Q: What is the target?

A: It is a DUF6894 family protein from Bradyrhizobium, possibly a single domain. The site spans a helix and neighbouring strands and loops.

Q: Here is the target: MAFAGMPRYYFDIENGEPYRDEVGEDLTDDQAAWRTALRLSREIEDRLAPGGTWRVQVSNSRQVTVFKIEIKSEWVEVKPPH

And the starting antibody Fv: VH: QVQLVQSGAEVKKPGESVKVSCKASGYNLNQPLIHWVRQAPGQGLEWMGWILRTIGYAQYNEKFKGRVTITADKSTSTAYMELSSLRSEDTAVYYCARGLSPLDYWGQGTTVTVSS VL: DIQMTQSPSSLSASVGDRVTITCKASQNINFPTAWYQQKPGKAPKLLISSVSNSQSGVPSRFSGSGSGTDFTLTISSLQPEDFATYFCQQYNLVGDTFGQGTKVEIK

Modelled complex:
């Protein structure tokens, strides 16, 4: 079975600056897009440190968000007074 | 075995641009993150940026933002770094490096010489 | 924007010496840090990741430690092949910062 006609998904990234995916990737279904989003998030995990946020937002060709992954980390022991 | 093979040395004049390639090869390697680091003669290492090759997402060192463009071609497993408006201070060895954990595999380096 | 300051910028030592190189971050951080060895004409080689994790094939005489703002690379008994330049690196989601390097020379 050829991949012609597969849904296209867009992977927007945020880690301090927004990145809009204008190219996209043809994937078989929402589950494939979810696995791709998880893989992208794992590929940056060694660079995560407390005080950061990583977000992947996945949308389809109709610009509908189908899911997102957000990893937020923070120090919980000591926070300076405001 | 992981290999990052870079394009050959370049000699440029001020005001020109240079585009260096970095081809990744090796079994069990699906490493989307490629970094670019340069080293001027006798100087330390200077991080320029990285690209997440899977989707073309790039981050840049603010020093080079506006002059550097990092791109990737997924079909050829090749990343590119283009530096525009070259000056003599851009004379350096330019490295690509892979970064799952910090930069564990490095290309052989590409010497770029900018001279009038 | 974190700055990494290495010290010393160079040192002279004899084979068998214990060598200590420090790297100081401009802010109190517990971020991943790494150490690299570079010989003339060669690309840098990763020795230590995540402060203290030695890479495969790195001799046990190399060790890393530190927390907060202060990080250290120690060579417990210097060997002839260890004469090189060493760089520390701090890395995060936004990018990387390298120290300026420490050249280890023969006394």
């Amino acid at each position: 079975m050829a991949f012609a006609g597969m849904p296209r998904y867009y992977f927007d990234i945020e880690n301090g600056e927004p990145y809009r995916d204008e190219v996209g990737e043809d994937l078989t279904d929402d589950q494939a897009a979810w696995r791709t989003a998880l893989r992208l998030s794992r590929e940056i995990e060694d660079r995560l440190a407390p005080g950061g946020t990583w977000r992947v937002q996945v949308s389809n060709s109709r610009q509908v968000t189908v899911f997102k992954i957000e990893i937020k980390s923070e120090w919980v022991e000591v926070k300076p007074p405001h | 075995q992981v290999q990052l093979v870079q394009s050959g040395a370049e000699v440029k004049k001020p005001g020109e641009s240079v585009k260096v390639s970095c081809k990744a090869s090796g079994y069990n390697l699906n490493q989307p993150l490629i970094h670019w680091v340069r080293q001027a003669p006798g100087q330390g290492l200077e991080w320029m940026g990285w690209i997440l090759r899977t989707i073309g997402y790039a981050q840049y060192n603010e020093k080079f933002k506006g002059r550097v463009t990092i791109t990737a071609d997924k079909s050829t497993s090749t990343a590119y770094m283009e530096l525009s408006s070259l000056r003599s201070e851009d004379t350096a060895v330019y490295y690509c490096a892979r970064g799952l954990s910090p930069l564990d595999y490095w290309g052989q380096g590409t010497t770029v010489t900018v001279s009038s | 924007d974190i700055q990494m300051t290495q010290s010393p910028s160079s040192l002279s030592a004899s084979v068998g010496d214990r060598v200590t190189i420090t790297c100081k971050a401009s802010q109190n951080i517990n971020f991943p840090t790494a150490w690299y060895q570079q010989k003339p004409g060669k690309a840098p080689k990763l020795l230590i990741s995540s402060v203290s994790n030695s890479q495969s094939g790195v001799p046990s005489r190399f060790s890393g430690s530190g927390s907060g703002t202060d990080f250290t690379l120690t060579i417990s008994s210097l060997q002839p092949e260890d004469f090189a330049t060493y760089f520390c690196q701090q890395y995060n989601l936004v990018g990387d910062t390298f120290g300026q390097g420490t050249k280890v020379e023969i006394k």

How should I read the results?

A: All structures and binding effects here are computed predictions, not laboratory measurements. Numbering is sequential along each chain, and binder residues are marked heavy or light. The starting design, our first running best, has no reliable pose.

Q: What happens to binding with heavy G56I + light D96Q?

A: It likely goes down. Neither design docks convincingly, so contacts cannot explain why.

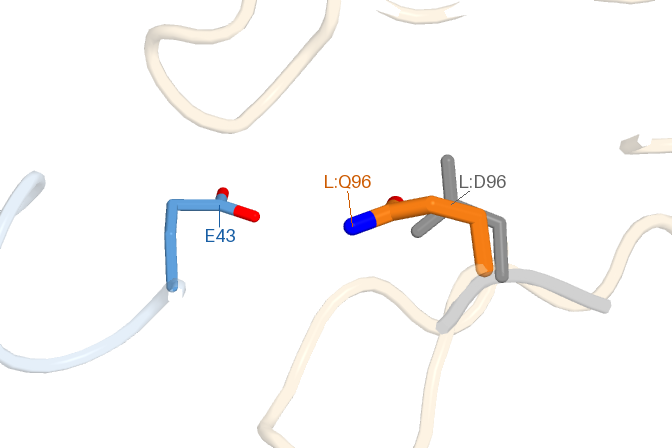
Light D96Q near target E43, with the old binder overlaid on the new pose (old side chain gray, new orange, target blue). These views use one predicted model apiece and draw its polar contacts as dashes; the discussion ignores those that don't recur across predictions.

Q: Is heavy P32S + L100H expected to enhance or reduce affinity?

A: It is expected to enhance it, and becomes the running best. A pose emerges, with heavy S32 grazing target E43 and heavy H100 brushing target R42, E43 and D46. Polar side chains may suit this charged patch better.

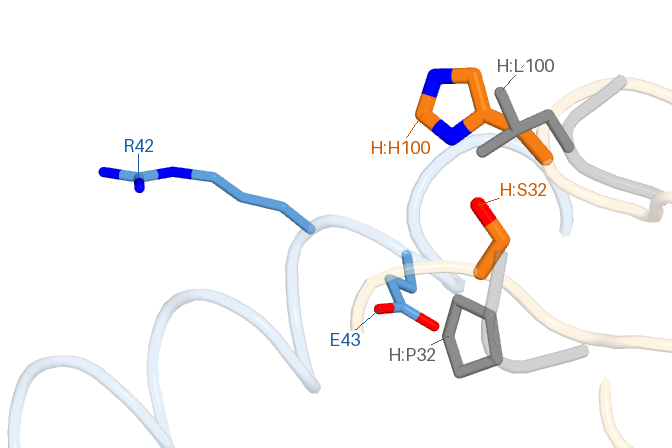
Heavy P32S + L100H with target R42 and E43.

Q: Where does heavy I55M + Y57K stand against the running best?

A: Far behind in predicted binding. Heavy I55 rests against target F11, I13 and L40, while heavy Y57 meets target I13 and Y19 and hydrogen-bonds to N15. The variant has no dependable pose, perhaps because flexible replacements fit this largely hydrophobic patch poorly.

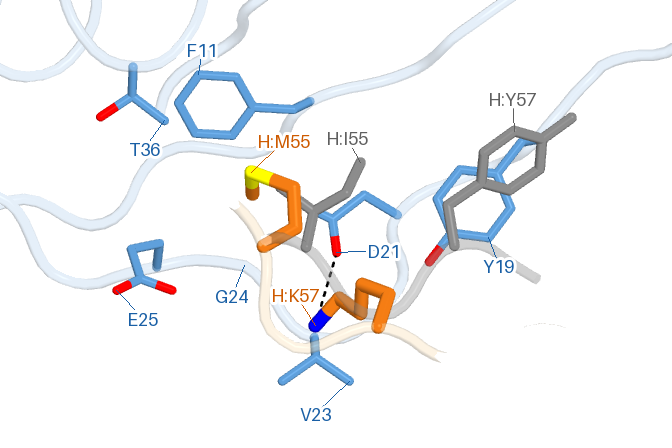
Heavy I55M + Y57K with target F11, Y19 and D21.

Q: Is heavy L33I + light D96S stronger, weaker or unchanged?

A: Predicted weaker, with an uncertain pose. Both original residues engage target R47, heavy L33 by packing and light D96 through a salt bridge, which neutral serine cannot supply.

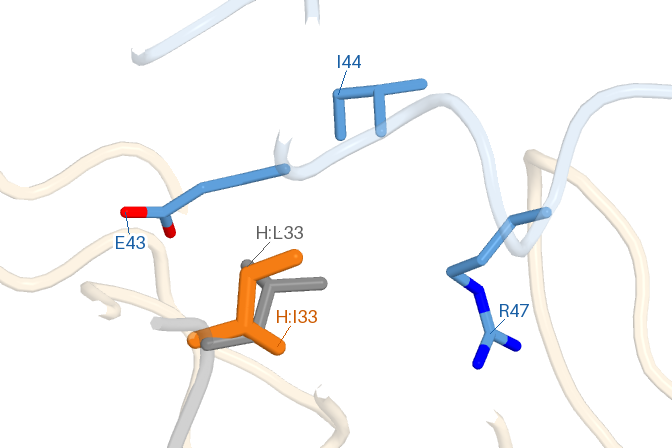
Heavy L33I with target E43, I44 and R47.

Q: What would you anticipate from heavy L33F + Y57E?

A: A large predicted decline, with no settled pose. Phenylalanine may crowd target R47 where leucine fits, and glutamate lacks the ring that covers target I13 and Y19.

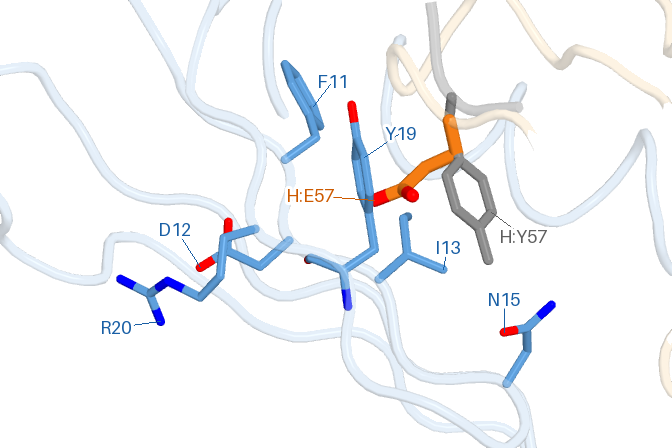
Heavy Y57E overlaid on the earlier pose, with target I13, N15 and Y19.

Q: What happens with light I29L + N30Q?

A: Binding likely stays put, as does the running best. Light 30 lies against target W75 either way, and light 29 still skims W75, now also P50. Both mutations preserve side-chain character.

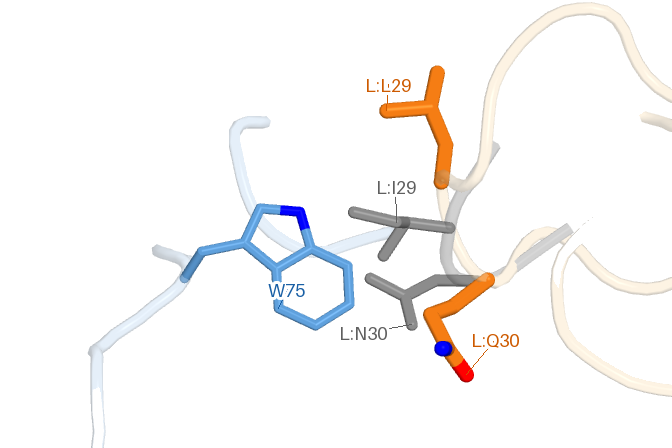
Light I29L + N30Q near target W75, with the old binder overlaid on the new pose.

Q: Should heavy Y57F + light N30A enhance or reduce affinity?

A: It is expected to reduce it. Heavy F57 keeps its packing but, lacking the hydroxyl, loses the hydrogen bond to target N15. Light A30 still meets target W75 with a smaller side chain. Either mutation could be responsible.

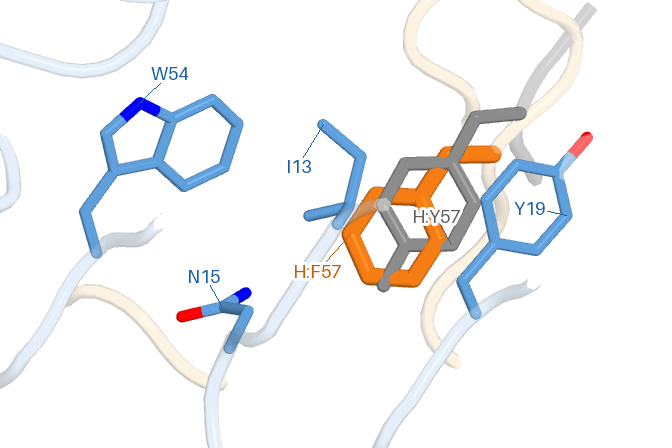
Heavy Y57F with target I13, N15, Y19 and W54.

Q: Where does heavy Q31Y + H35Y + I55M + light N92Y stand?

A: Behind the running best, as modelled. Beforehand, heavy H35 and the light N92 backbone hydrogen-bond to target R47, heavy Q31 grazes target E43, and heavy I55 occupies the hydrophobic patch. Afterwards the placement is uncertain, possibly because the tyrosines add too much bulk.

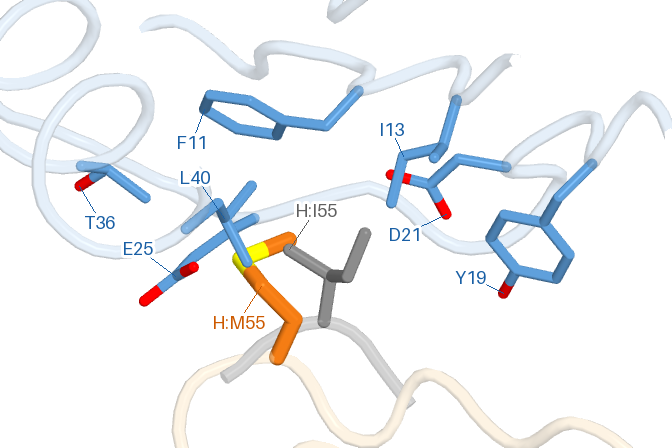
Heavy I55M with target F11, I13, Y19 and L40.

Q: How would you sort heavy L52I + T54L + I55N + G99L: stronger, weaker or unchanged?

A: Predicted much stronger, making it the running best. Heavy L54 trades target L40 for F11, E25 and T36. Heavy N55 swaps isoleucine's hydrophobic contacts for a hydrogen bond to the target F11 backbone, bonds through its own backbone to target Y19, and lies against Y19 and D21. Heavy I52 keeps target L40 but leaves E43, and heavy 99 has no lasting contact either way.

Nearby, the heavy G56 backbone bonds to target Y19, heavy Y57 reaches target W54, and heavy K74 bonds to the target G24 backbone. CDR-H2 seems to settle along the strands, though no single mutation can take the credit.

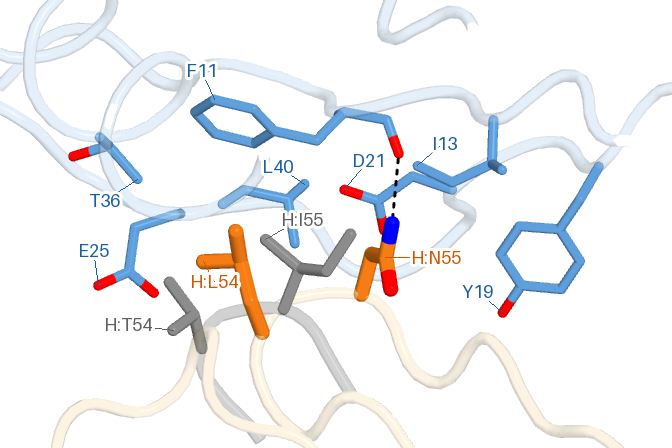
Heavy T54L + I55N with target F11, Y19, D21, E25 and T36.

Q: What would you anticipate from heavy Y57K + light L93I?

A: A predicted decline. Heavy K57 keeps target I13 and Y19 but loses W54 and the N15 hydrogen bond. Light I93 keeps target I44 and W54, loses L48, and shifts its backbone bond from N15 to R47. Both seem to fill the site less completely.

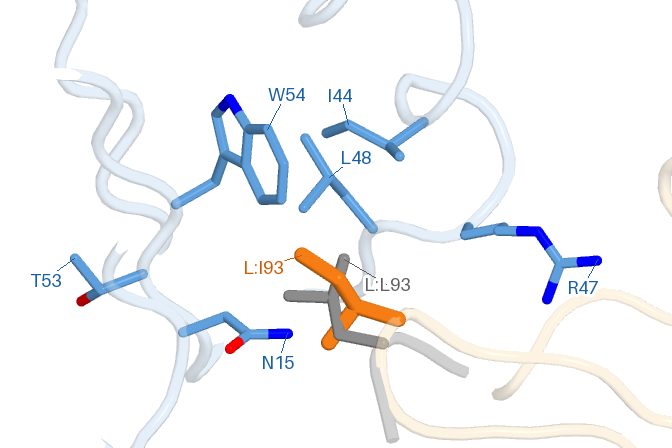
Light L93I with target N15, I44, R47, L48 and W54.

Q: What happens with heavy I52L + N55R + H100D + light L93Y?

A: Binding likely drops sharply, and no trustworthy pose remains. Arginine may disrupt heavy N55's bonds to the strands, and tyrosine may overfill light L93's niche. Heavy 52, on target L40, and heavy 100, near target D46 and R47, also change, so the cause is unresolved.

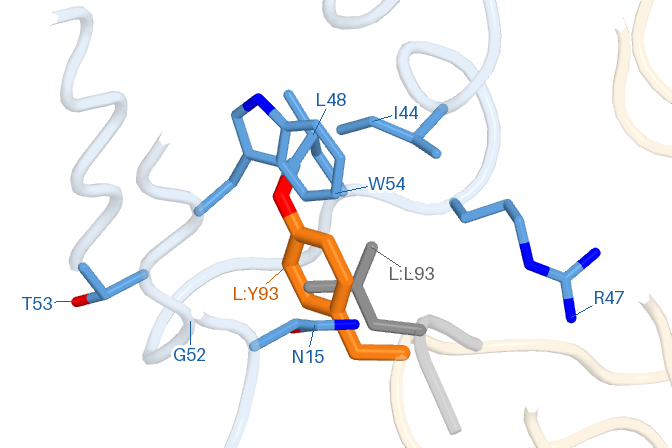
Light L93Y with target I44, R47, L48 and W54.

Q: Is heavy H35Y + light L93V enhancing or reducing?

A: Expected to be strongly reducing. Heavy Y35 still hydrogen-bonds to target R47, but the shorter light V93 gives up target N15, I44, R47, L48 and W54 for A49. Heavy R98's salt bridge to target E43 also disappears, and new packing elsewhere apparently cannot compensate.

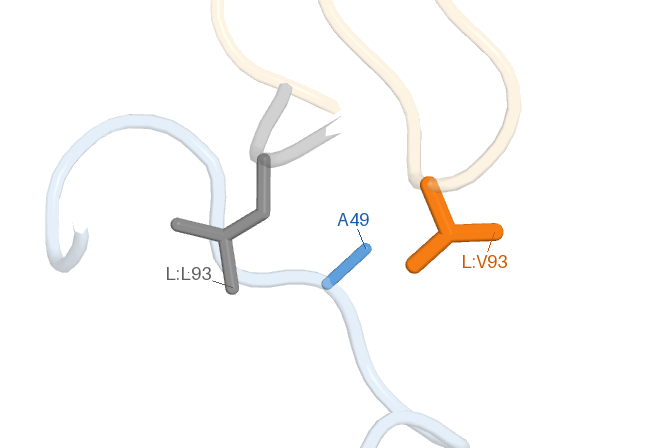
Light L93V near target A49, with the old binder overlaid on the new pose.

Q: Where does heavy H35R + light F31W stand?

A: Far behind, by prediction. Heavy R35 replaces a hydrogen bond to target R47 with a nearby positive charge, which probably repels it. Heavy L33 loses target R47 too, and heavy Y57 its bond to target N15. Either ring at light 31 meets target A49.

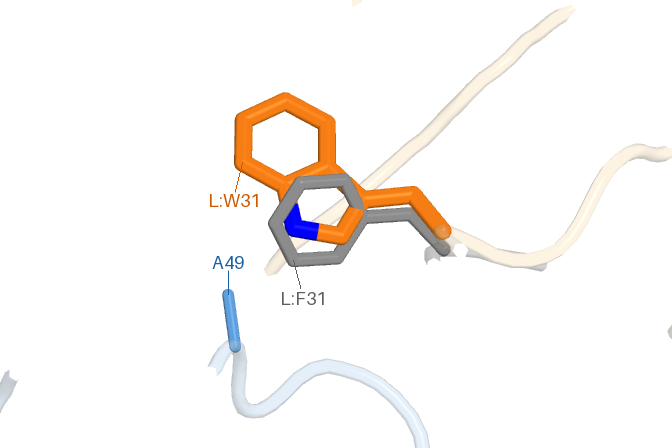
Light F31W near target A49, with the old binder overlaid on the new pose.

Q: Is heavy L29R + S32T + G56K + light G95L stronger, weaker or unchanged?

A: Computed to be weaker. Heavy R29 and T32 add backbone bonds to target R39 and E43 respectively, and light 95 still only skims target R47. However, heavy K56 loses glycine's backbone bond to target Y19, and heavy L54 leaves target F11. The loop may need glycine's conformational freedom.

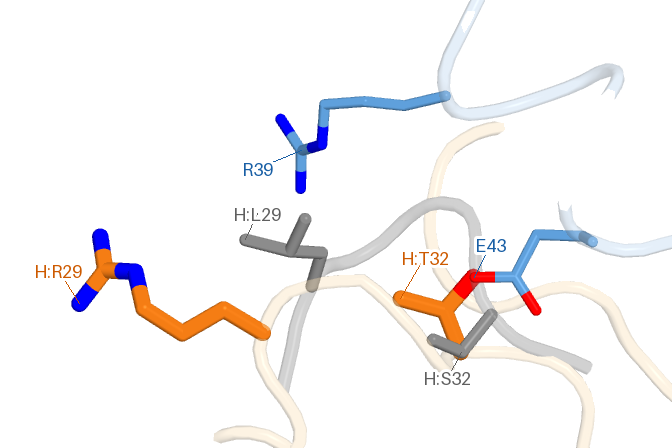
Heavy L29R + S32T with target R39 and E43.

Q: What would you anticipate from heavy S32R + L54G + N55G + G56R?

A: A steep predicted decline. Heavy R32 turns a hydrogen bond to target E43 into a salt bridge, and heavy R56 retains the backbone bond to target Y19, so that bond does not require glycine. But heavy 54 and 55 lose their steady contacts and heavy K74 releases target G24 and E25, which plausibly outweighs the gains.

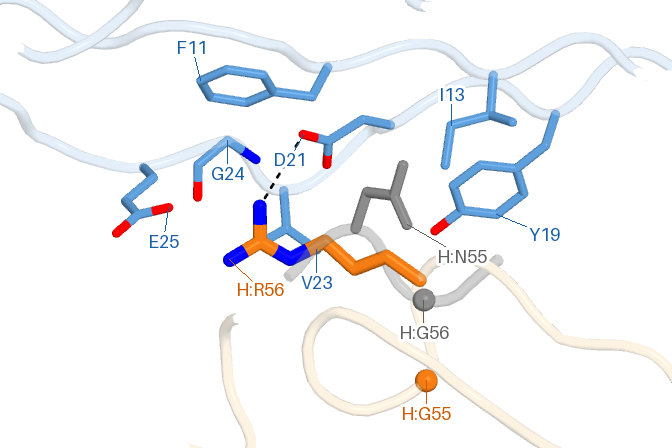
Heavy N55G + G56R with target F11, Y19, D21 and G24.

Q: What happens with heavy Q31T + Y57F?

A: Binding likely holds level, so the running best stays. Heavy T31 keeps target R39 and adds L40. Heavy F57 preserves the ring packing but loses hydrogen bonds to target N15 and Y19. Gains and losses may cancel.

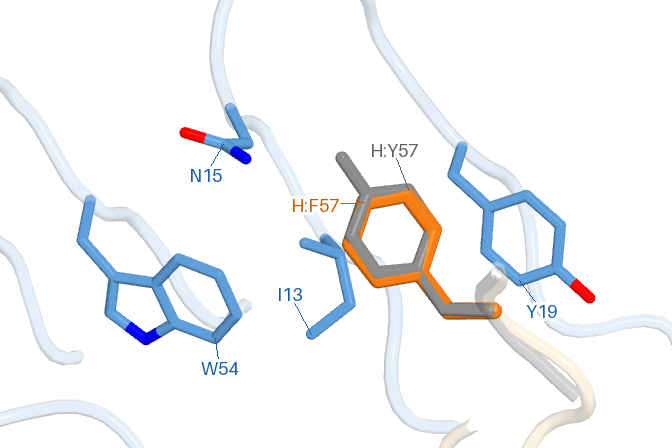
Heavy Y57F with target I13, N15, Y19 and W54.

Q: Should heavy Q31T + S32H enhance or reduce affinity?

A: It is expected to enhance it, and is carried forward. Heavy T31 again adds target L40, heavy H32 packs against target E43 in place of serine's hydrogen bond, and the heavy L33 backbone bonds to that glutamate. The advantage over the previous trial could come from histidine, from keeping heavy Y57, or both.

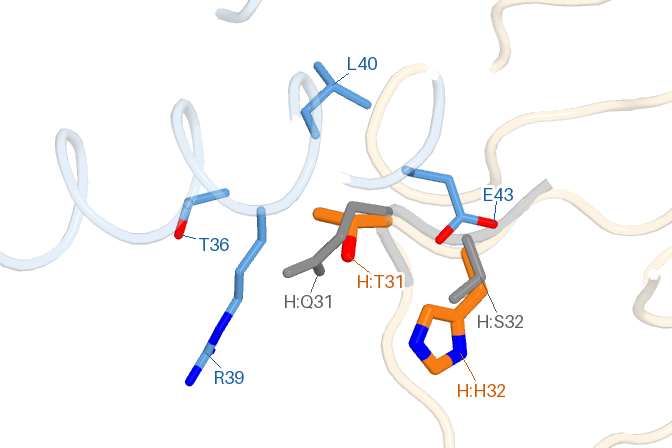
Heavy Q31T + S32H with target T36, R39, L40 and E43.

Q: Which design is best overall?

A: That one, with a confident modelled interface and far better predicted binding than the start. It carries heavy Q31T + P32H + L52I + T54L + I55N + G99L + L100H and the original light chain.

Its sequence: VH: QVQLVQSGAEVKKPGESVKVSCKASGYNLNTHLIHWVRQAPGQGLEWMGWIIRLNGYAQYNEKFKGRVTITADKSTSTAYMELSSLRSEDTAVYYCARLHSPLDYWGQGTTVTVSS VL: DIQMTQSPSSLSASVGDRVTITCKASQNINFPTAWYQQKPGKAPKLLISSVSNSQSGVPSRFSGSGSGTDFTLTISSLQPEDFATYFCQQYNLVGDTFGQGTKVEIK

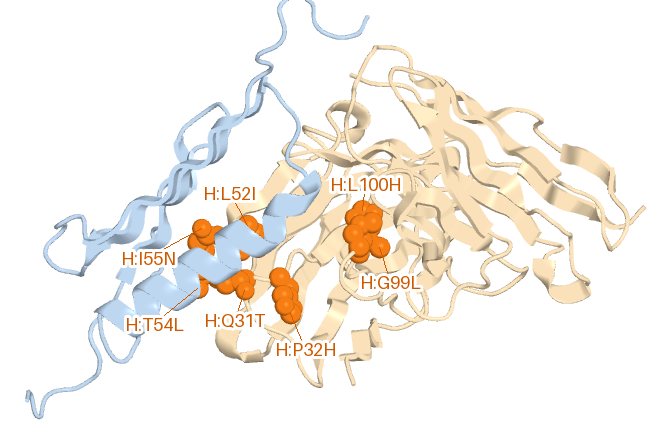
The final complex, with the target pale blue, the binder pale orange and mutated side chains as orange spheres.

Q: What does this target want from a binder?

A: Along the target's strands, the predictions favor packing combined with backbone hydrogen bonds: hydrophobic leucine at heavy 54, a small amide at heavy 55, glycine at heavy 56 and an aromatic ring, preferably tyrosine, at heavy 57. On the helix, they favor heavy T31, H32 and I52 packed against target R39, L40 and E43.

Target R47 is best surrounded by aliphatic heavy L33, hydrogen-bonding heavy H35 and acidic light D96, with light L93 nestled among target I44, L48 and W54.

The predictions disfavor designs with arginine or tyrosine at heavy 35, charge at heavy 57, glycines at heavy 54 and 55, or a reshaped light 93. Since every trial combines mutations, these individual preferences remain inferences.